# Designing a minibinder for Providencia excisionase, mutant by mutant

Target, excisionase from Providencia (possibly one domain of it): MKTVWIDEKSFLEMAQIGWIDYNNARLDDNKLLGIELPPRKKFPNHTYLKMTLADVTRFINDYNEAKKNQHD

Starting minibinder: SAEEAAEEAEIEVALSGLSASTQRMVVNTVISQRMNMHGKLSKRTKRRLFRRLKRALRKAKSKKAIKRVLRLYIRRVDRAIRARRAALNQ

All structures and binding outcomes here are computed predictions, and none has been measured.

## 1. G17I

Q: Is the G17I mutant predicted to bind less well than the starting design, our first incumbent?

A: Yes, less well. The binder's G17, in a loop, only grazes target N61, whereas isoleucine rests against it. The added contact does not explain the loss, but the loop may need glycine's backbone freedom. G17 stays.

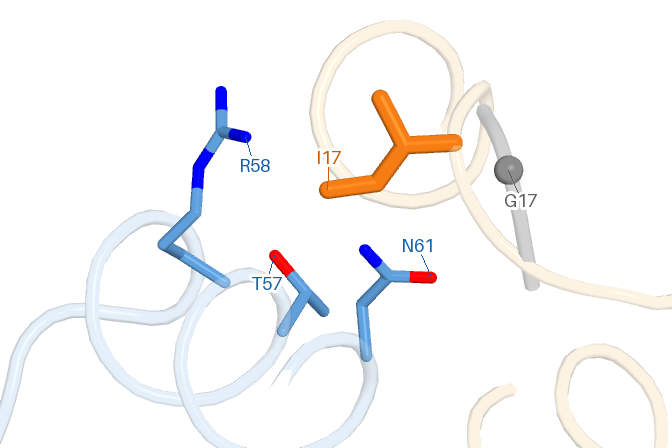
G17I near target T57, R58 and N61, with the old side chain gray, the new one orange and target residues blue. Only one of the repeated predictions is pictured each time, with dashes for its possible hydrogen bonds; the text counts only contacts that most of the models share.

## 2. L18V, M25Q, V30P, Q33D

Q: Is the mutant with L18V, M25Q, V30P and Q33D an improvement over the incumbent?

A: No, it is a large predicted step backward, with no reliable bound structure. In the incumbent, loop residue L18 lies against target T57 and N61. On helix 2, M25 meets target M14, Q33 hydrogen-bonds to the backbone of target W5, and V30 is only lightly engaged. Proline may disrupt that helix, though any of the mutations could contribute.

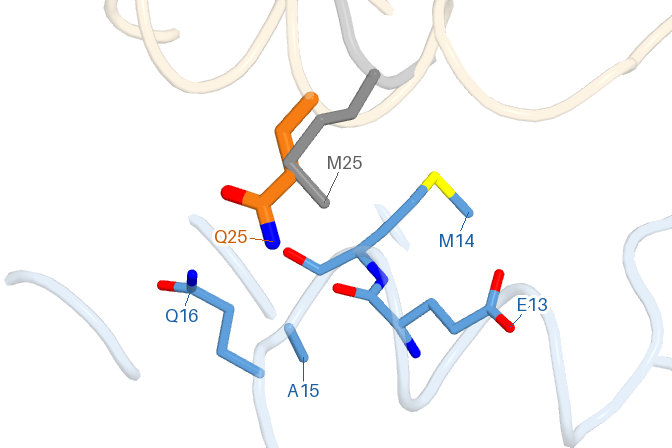
M25Q near target E13, M14, A15 and Q16, overlaid on the incumbent's pose.

## 3. A6I

Q: Weaker or stronger: the binder with A6I?

A: Weaker, the prediction says. Position 6 on helix 1 skims target M1 and K2 whether it holds alanine or isoleucine, so the contacts offer no explanation. Isoleucine's lower helix propensity is one possibility. A6 stays.

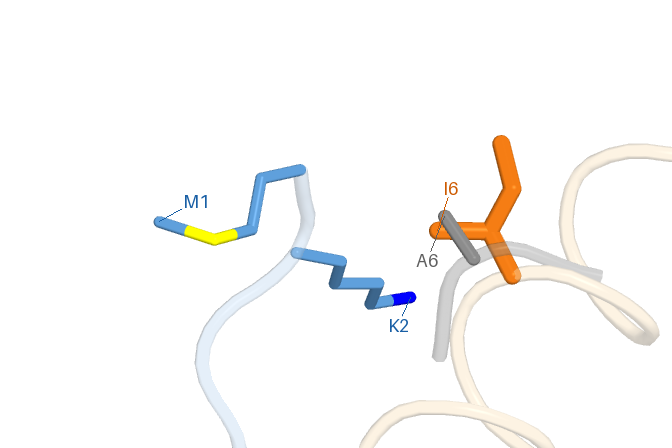
A6I beside target M1 and K2.

## 4. E10F

Q: Would the E10F mutant bind less well than the incumbent?

A: Yes, far less well in the prediction. The binder's E10, on helix 1, leans against target V4. Phenylalanine might seem a natural partner for valine, yet the mutant has no dependable placement on the target. The rigid ring is probably too bulky here.

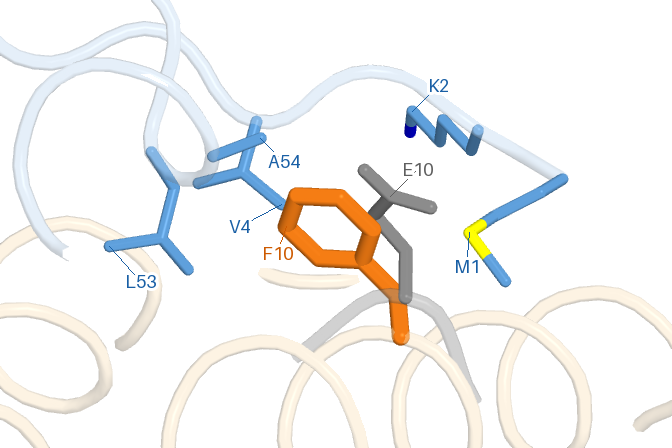
E10F among target M1, K2, V4, L53 and A54.

## 5. E10A, S16E, M25R, T29V

Q: Does combining E10A, S16E, M25R and T29V improve on the incumbent?

A: Yes, it is a large predicted improvement, and this mutant becomes the incumbent. On helix 2, M25 simply lay against target M14. R25 keeps that contact, reaches target Q16, and hydrogen-bonds to both Q16 and the M14 backbone. Arginine suits such a spot, having a long nonpolar stem and a tip that donates hydrogen bonds.

T29 only brushed the target, while the similarly shaped but nonpolar V29 nestles against target S10, E13 and M14. A10 touches target M1 instead of V4, and loop position 16 makes no lasting contact before or after. Elsewhere, V30 takes over from V26 against target L53, and Q33 settles against target I6. Helix 2 looks like the source of the gain, but no single mutation can claim it.

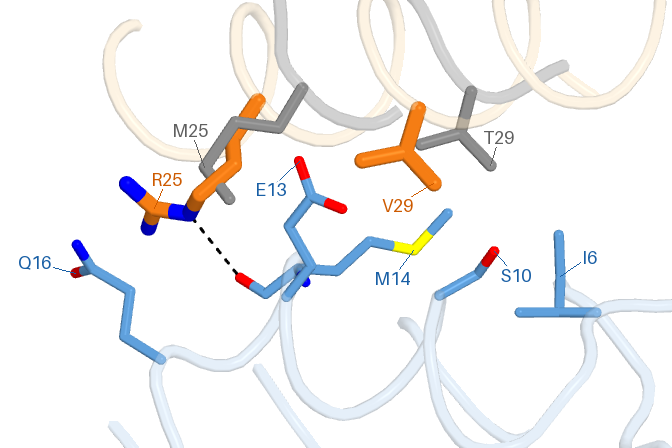
M25R and T29V with target I6, S10, E13, M14 and Q16.

## 6. A10V, A14Q, R25Y, V30W

Q: Weaker or stronger: the binder with A10V, A14Q, R25Y and V30W?

A: Far weaker by prediction, and no trustworthy complex emerges. In the incumbent, A10 meets target M1, V30 meets target L53, and A14 on helix 1 fits against target L53 and T57, with a backbone hydrogen bond to T57. All three grow, while tyrosine replaces the arginine that bonds to target M14 and Q16. Crowding and lost hydrogen bonds are both plausible causes.

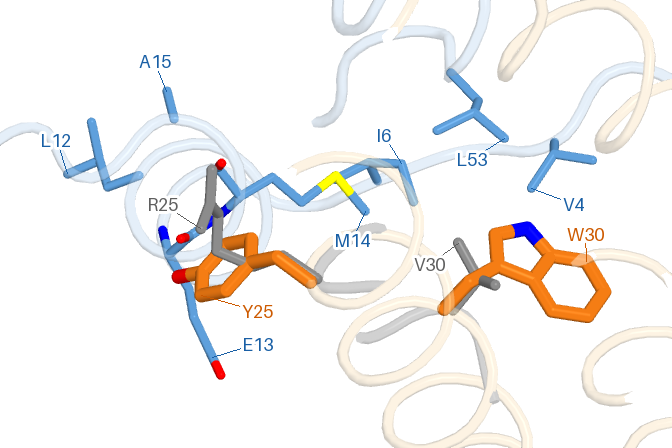
R25Y and V30W near target V4, I6, M14 and L53, overlaid on the incumbent's pose.

## 7. E3R

Q: Should we expect the E3R mutant to bind less well than the incumbent?

A: No, it is predicted to bind about as well. E3 on helix 1 forms a salt bridge with target K2, and arginine puts a like charge there instead. That this reversal is tolerated suggests the bridge contributes little, perhaps because water screens it. The incumbent keeps E3.

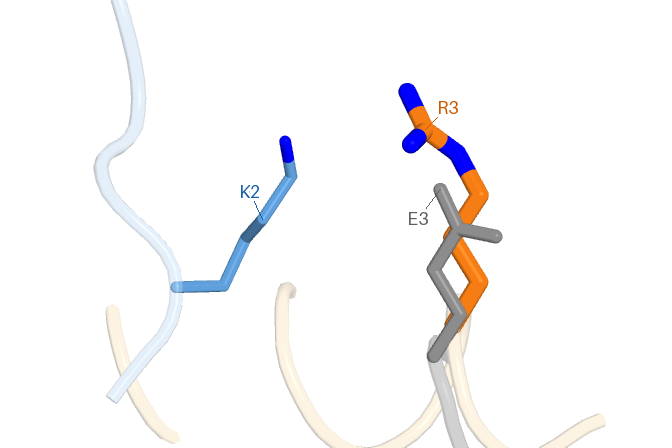
E3R beside target K2.

## 8. E3Q, A10V, A14V, V26A

Q: Is the mutant with E3Q, A10V, A14V and V26A an improvement?

A: No, its predicted binding is much worse, and its position on the target is uncertain. E3Q removes the charge paired with target K2, which the previous mutant suggests is minor. Likelier causes are the branched valines replacing A10, by target M1, and A14, by target L53 and T57, or the trimming of V26, which touches target M14 from helix 2.

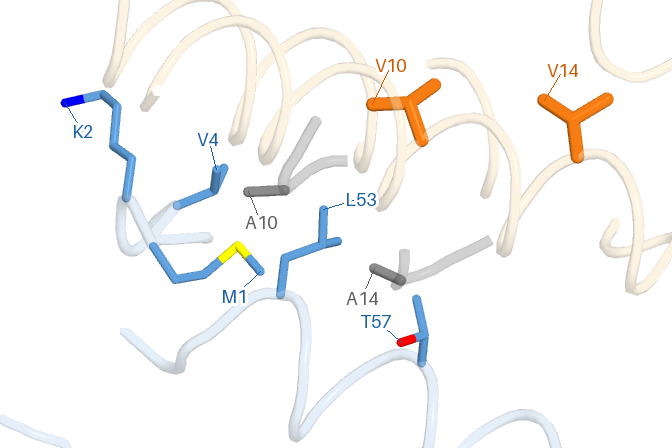
A14V and A10V near target M1, V4, L53 and T57, overlaid on the incumbent's pose.

## 9. E3H, A6S, E7H, R25G

Q: Weaker or stronger: the binder with E3H, A6S, E7H and R25G?

A: Much weaker, as modelled. On helix 1, H3 loses touch with target K2, but S6 hydrogen-bonds to the K2 backbone, and H7 adds target V4 to the K2 contact E7 had. On helix 2, G25 gives up target M14 and Q16, while V29, V30 and Q33 slip from target E13, L53 and I6, respectively. The losses along helix 2 probably outweigh the gains, although R25G is not tested alone.

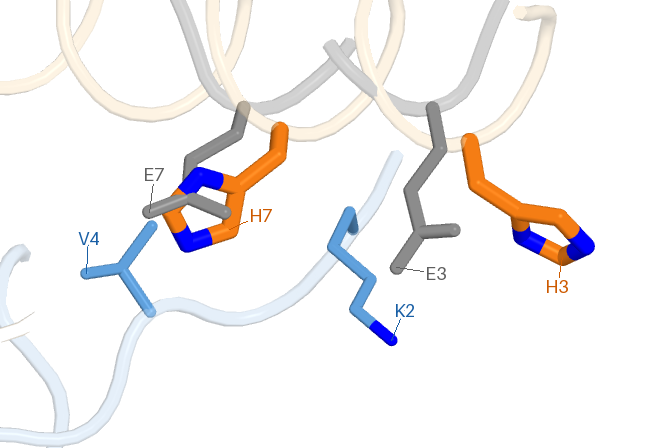
E7H and E3H with target K2 and V4.

## 10. Q33K

Q: Would the Q33K mutant bind less well than the incumbent?

A: No, the computed binding is about the same. Q33 bonds to the backbone of target W5 and lies against target I6. Lysine does neither and sits near the like charge of target K50. R25 also loses its packing with target M14, and V30 with target L53. The contacts do not explain the tie, which warns against reading too much into any one hydrogen bond. Q33 stays.

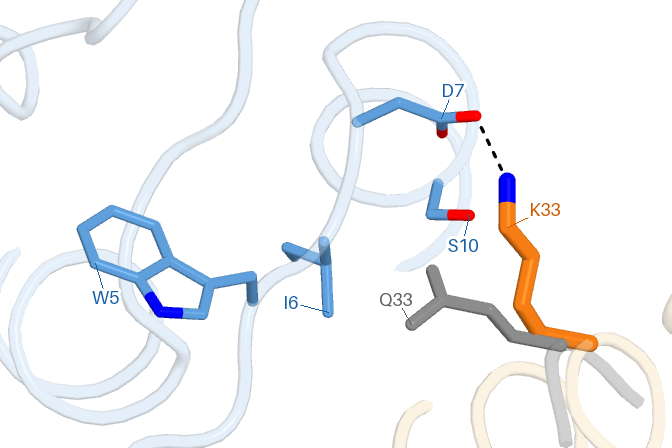
Q33K near target W5, I6, D7 and S10.

## 11. E3F, E7Q, V13T, A14D

Q: Do E3F, E7Q, V13T and A14D together improve on the incumbent?

A: No, they make a large predicted step backward. F3 and Q7 still touch target K2, though the salt bridge is gone, and T13 loses the faint contact V13 had with target M1. D14 keeps target L53 and the backbone bond to T57, and adds a hydrogen bond to the backbone of target A54. The binder's I11 also gains target V4. Despite these additions, stripping water from an aspartate beside a leucine could be costly, though the other mutations may share the blame.

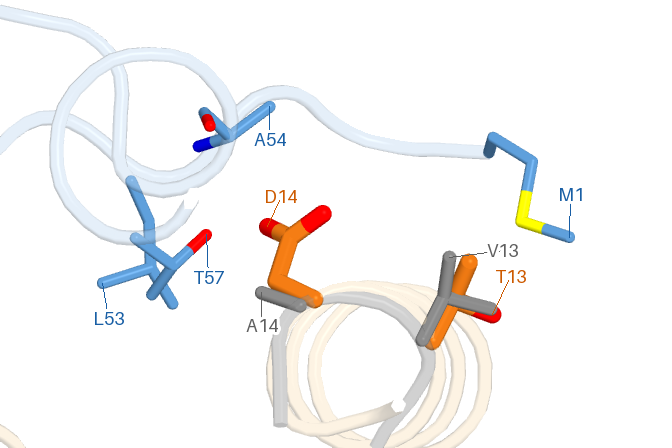
A14D and V13T with target M1, L53, A54 and T57.

## 12. A6W, V26M, V30W, Q33Y

Q: Weaker or stronger: the binder with A6W, V26M, V30W and Q33Y?

A: Far weaker in the prediction, which finds no convincing way to dock it. Every mutation adds bulk: at A6 near target K2, V26 against target M14, V30 against target L53, and Q33 by target W5 and I6. Overfilling the binding face of helix 2 is a reasonable guess, and both mutants carrying V30W fare badly.

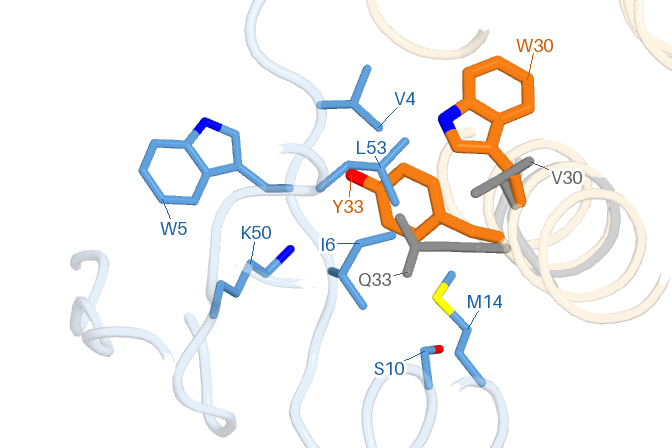
Q33Y and V30W near target W5, I6, M14 and L53, overlaid on the incumbent's pose.

## 13. N28R

Q: Is the N28R mutant expected to bind less well than the incumbent?

A: No, it is predicted to bind better, and it becomes the incumbent. N28 on helix 2 hardly reaches target E13, while the longer, positively charged arginine forms a salt bridge with it. Other binder residues gain contacts too: I11 with target V4, V26 with target T57, and V30 with target M14. This mutation stands alone, so it earns the credit, probably through both the charge pair and a snugger fit.

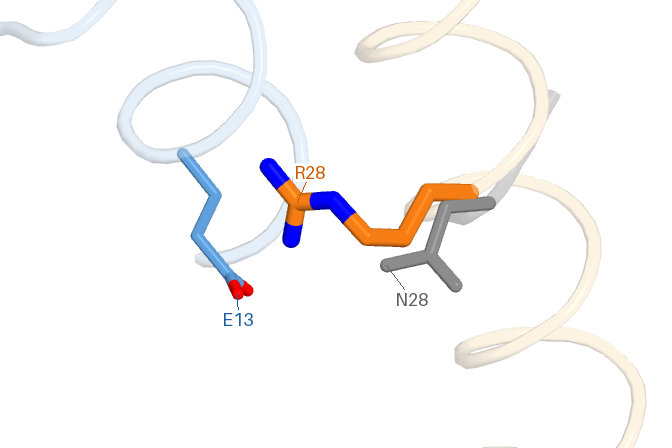
N28R beside target E13.

## 14. E7D, A14V, L18E, Q33R

Q: Is the mutant with E7D, A14V, L18E and Q33R an improvement over the incumbent?

A: No, it is predicted to be far worse, with no reliable binding geometry. E7D shortens a side chain touching target K2, A14V adds bulk by target L53, and L18E puts a charge where leucine covers target T57 and N61. Q33R replaces a glutamine that now hydrogen-bonds to target S10 and the backbones of target W5 and D7. Since lysine was tolerated at 33, positions 14 and 18 seem the stronger suspects.

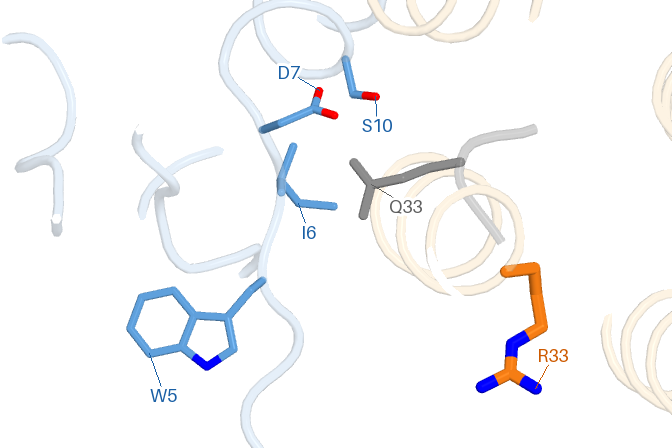
Q33R near target W5, I6, D7 and S10, overlaid on the incumbent's pose.

## 15. T22D

Q: Weaker or stronger: the binder with T22D?

A: Neither, according to the prediction. T22 on helix 2 hydrogen-bonds to target N64, and aspartate does too, so either short polar side chain seems to serve. The binder's A10 loses its contact with target M1 at no evident cost. T22 stays.

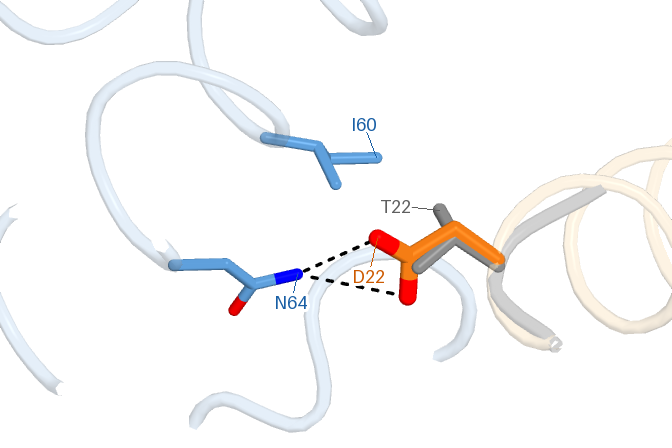
T22D with target I60 and N64.

## 16. E3I, E7K, G17T, Q33F

Q: Would the mutant with E3I, E7K, G17T and Q33F bind less well than the incumbent?

A: Yes, far less well by prediction, and no credible complex forms. E3 now only grazes target K2, so E3I may matter little. However, E7K brings a positive charge toward that lysine, and Q33F removes the amide that bonds to target W5, D7 and S10. G17T, near target N61, puts a branched residue in the loop, as the unfavorable G17I did. These effects cannot be separated.

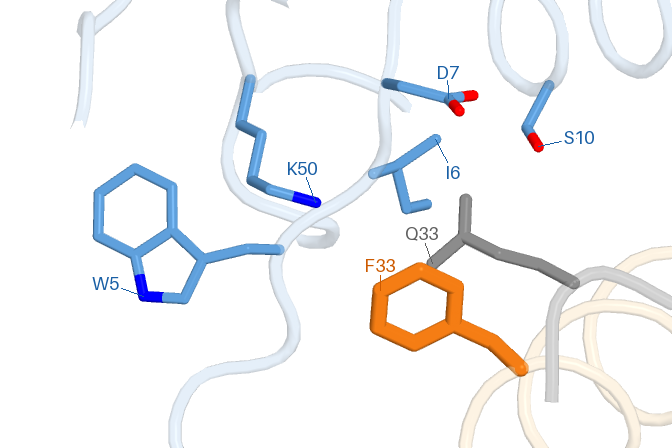
Q33F near target W5, I6, D7, S10 and K50.

## 17. R25F

Q: Is the R25F mutant an improvement over the incumbent?

A: No, it is a large predicted step backward. R25 lies along target M14 and Q16 and hydrogen-bonds to both, whereas phenylalanine merely brushes Q16. V26 also loses target T57, V30 loses target M14, and Q33 loses its bond to the target D7 backbone. This single mutation suggests that arginine's reach and polar tip help seat all of helix 2.

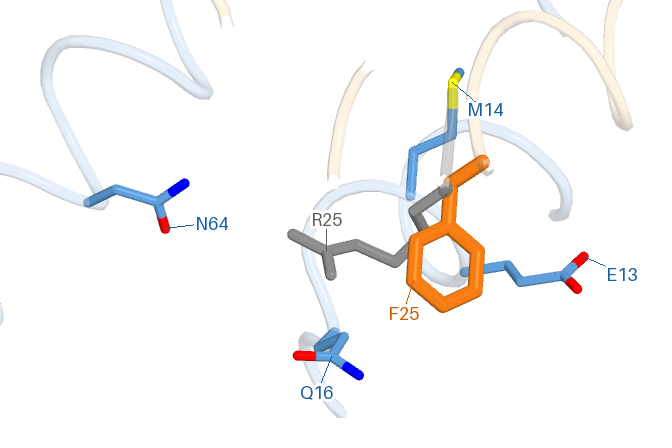
R25F among target E13, M14, Q16 and N64.

## The final design and what this target wants

The best design is mutant 13, which carries E10A, S16E, M25R, N28R and T29V. It is predicted to bind far better than the starting design, with a confidently modelled interface.

Final sequence: SAEEAAEEAAIEVALEGLSASTQRRVVRVVISQRMNMHGKLSKRTKRRLFRRLKRALRKAKSKKAIKRVLRLYIRRVDRAIRARRAALNQ

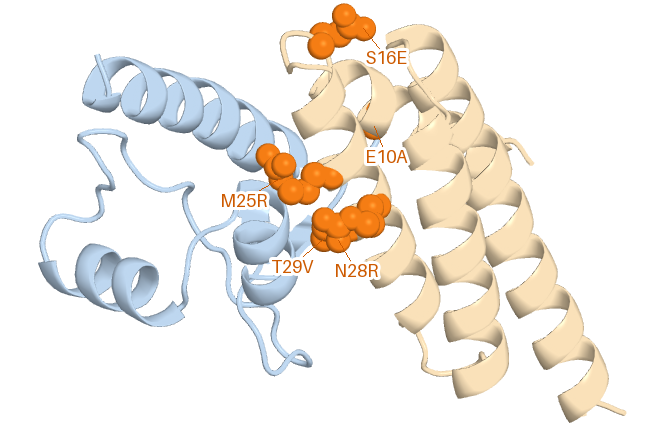
The final complex, with the target pale blue, the binder pale orange and side chains that differ from the start as orange spheres.

The predictions favor arginine at binder position 25, bonding to target Q16 and the M14 backbone, and at 28, pairing with target E13. These choices have the support of single mutations. Beside them, the favored design uses compact valines at 26, 29 and 30 around target M14. It keeps A10 small by target M1, sets I11 and A14 against target L53, and lays L18 over target T57 and N61. Evidence for these nonpolar positions is less direct, coming mostly from contacts and combined mutations.

Short polar residues suit position 22, facing target N64. Position 3 tolerates a charge reversal, and 33 accepts lysine, although glutamine bonds more fully to the target.

The predictions disfavor phenylalanine at 10 or 25 and isoleucine at 6 or 17, where alanine and glycine do better. Less certainly, they argue against enlarging A14, replacing L18, or putting tryptophan or proline at 30.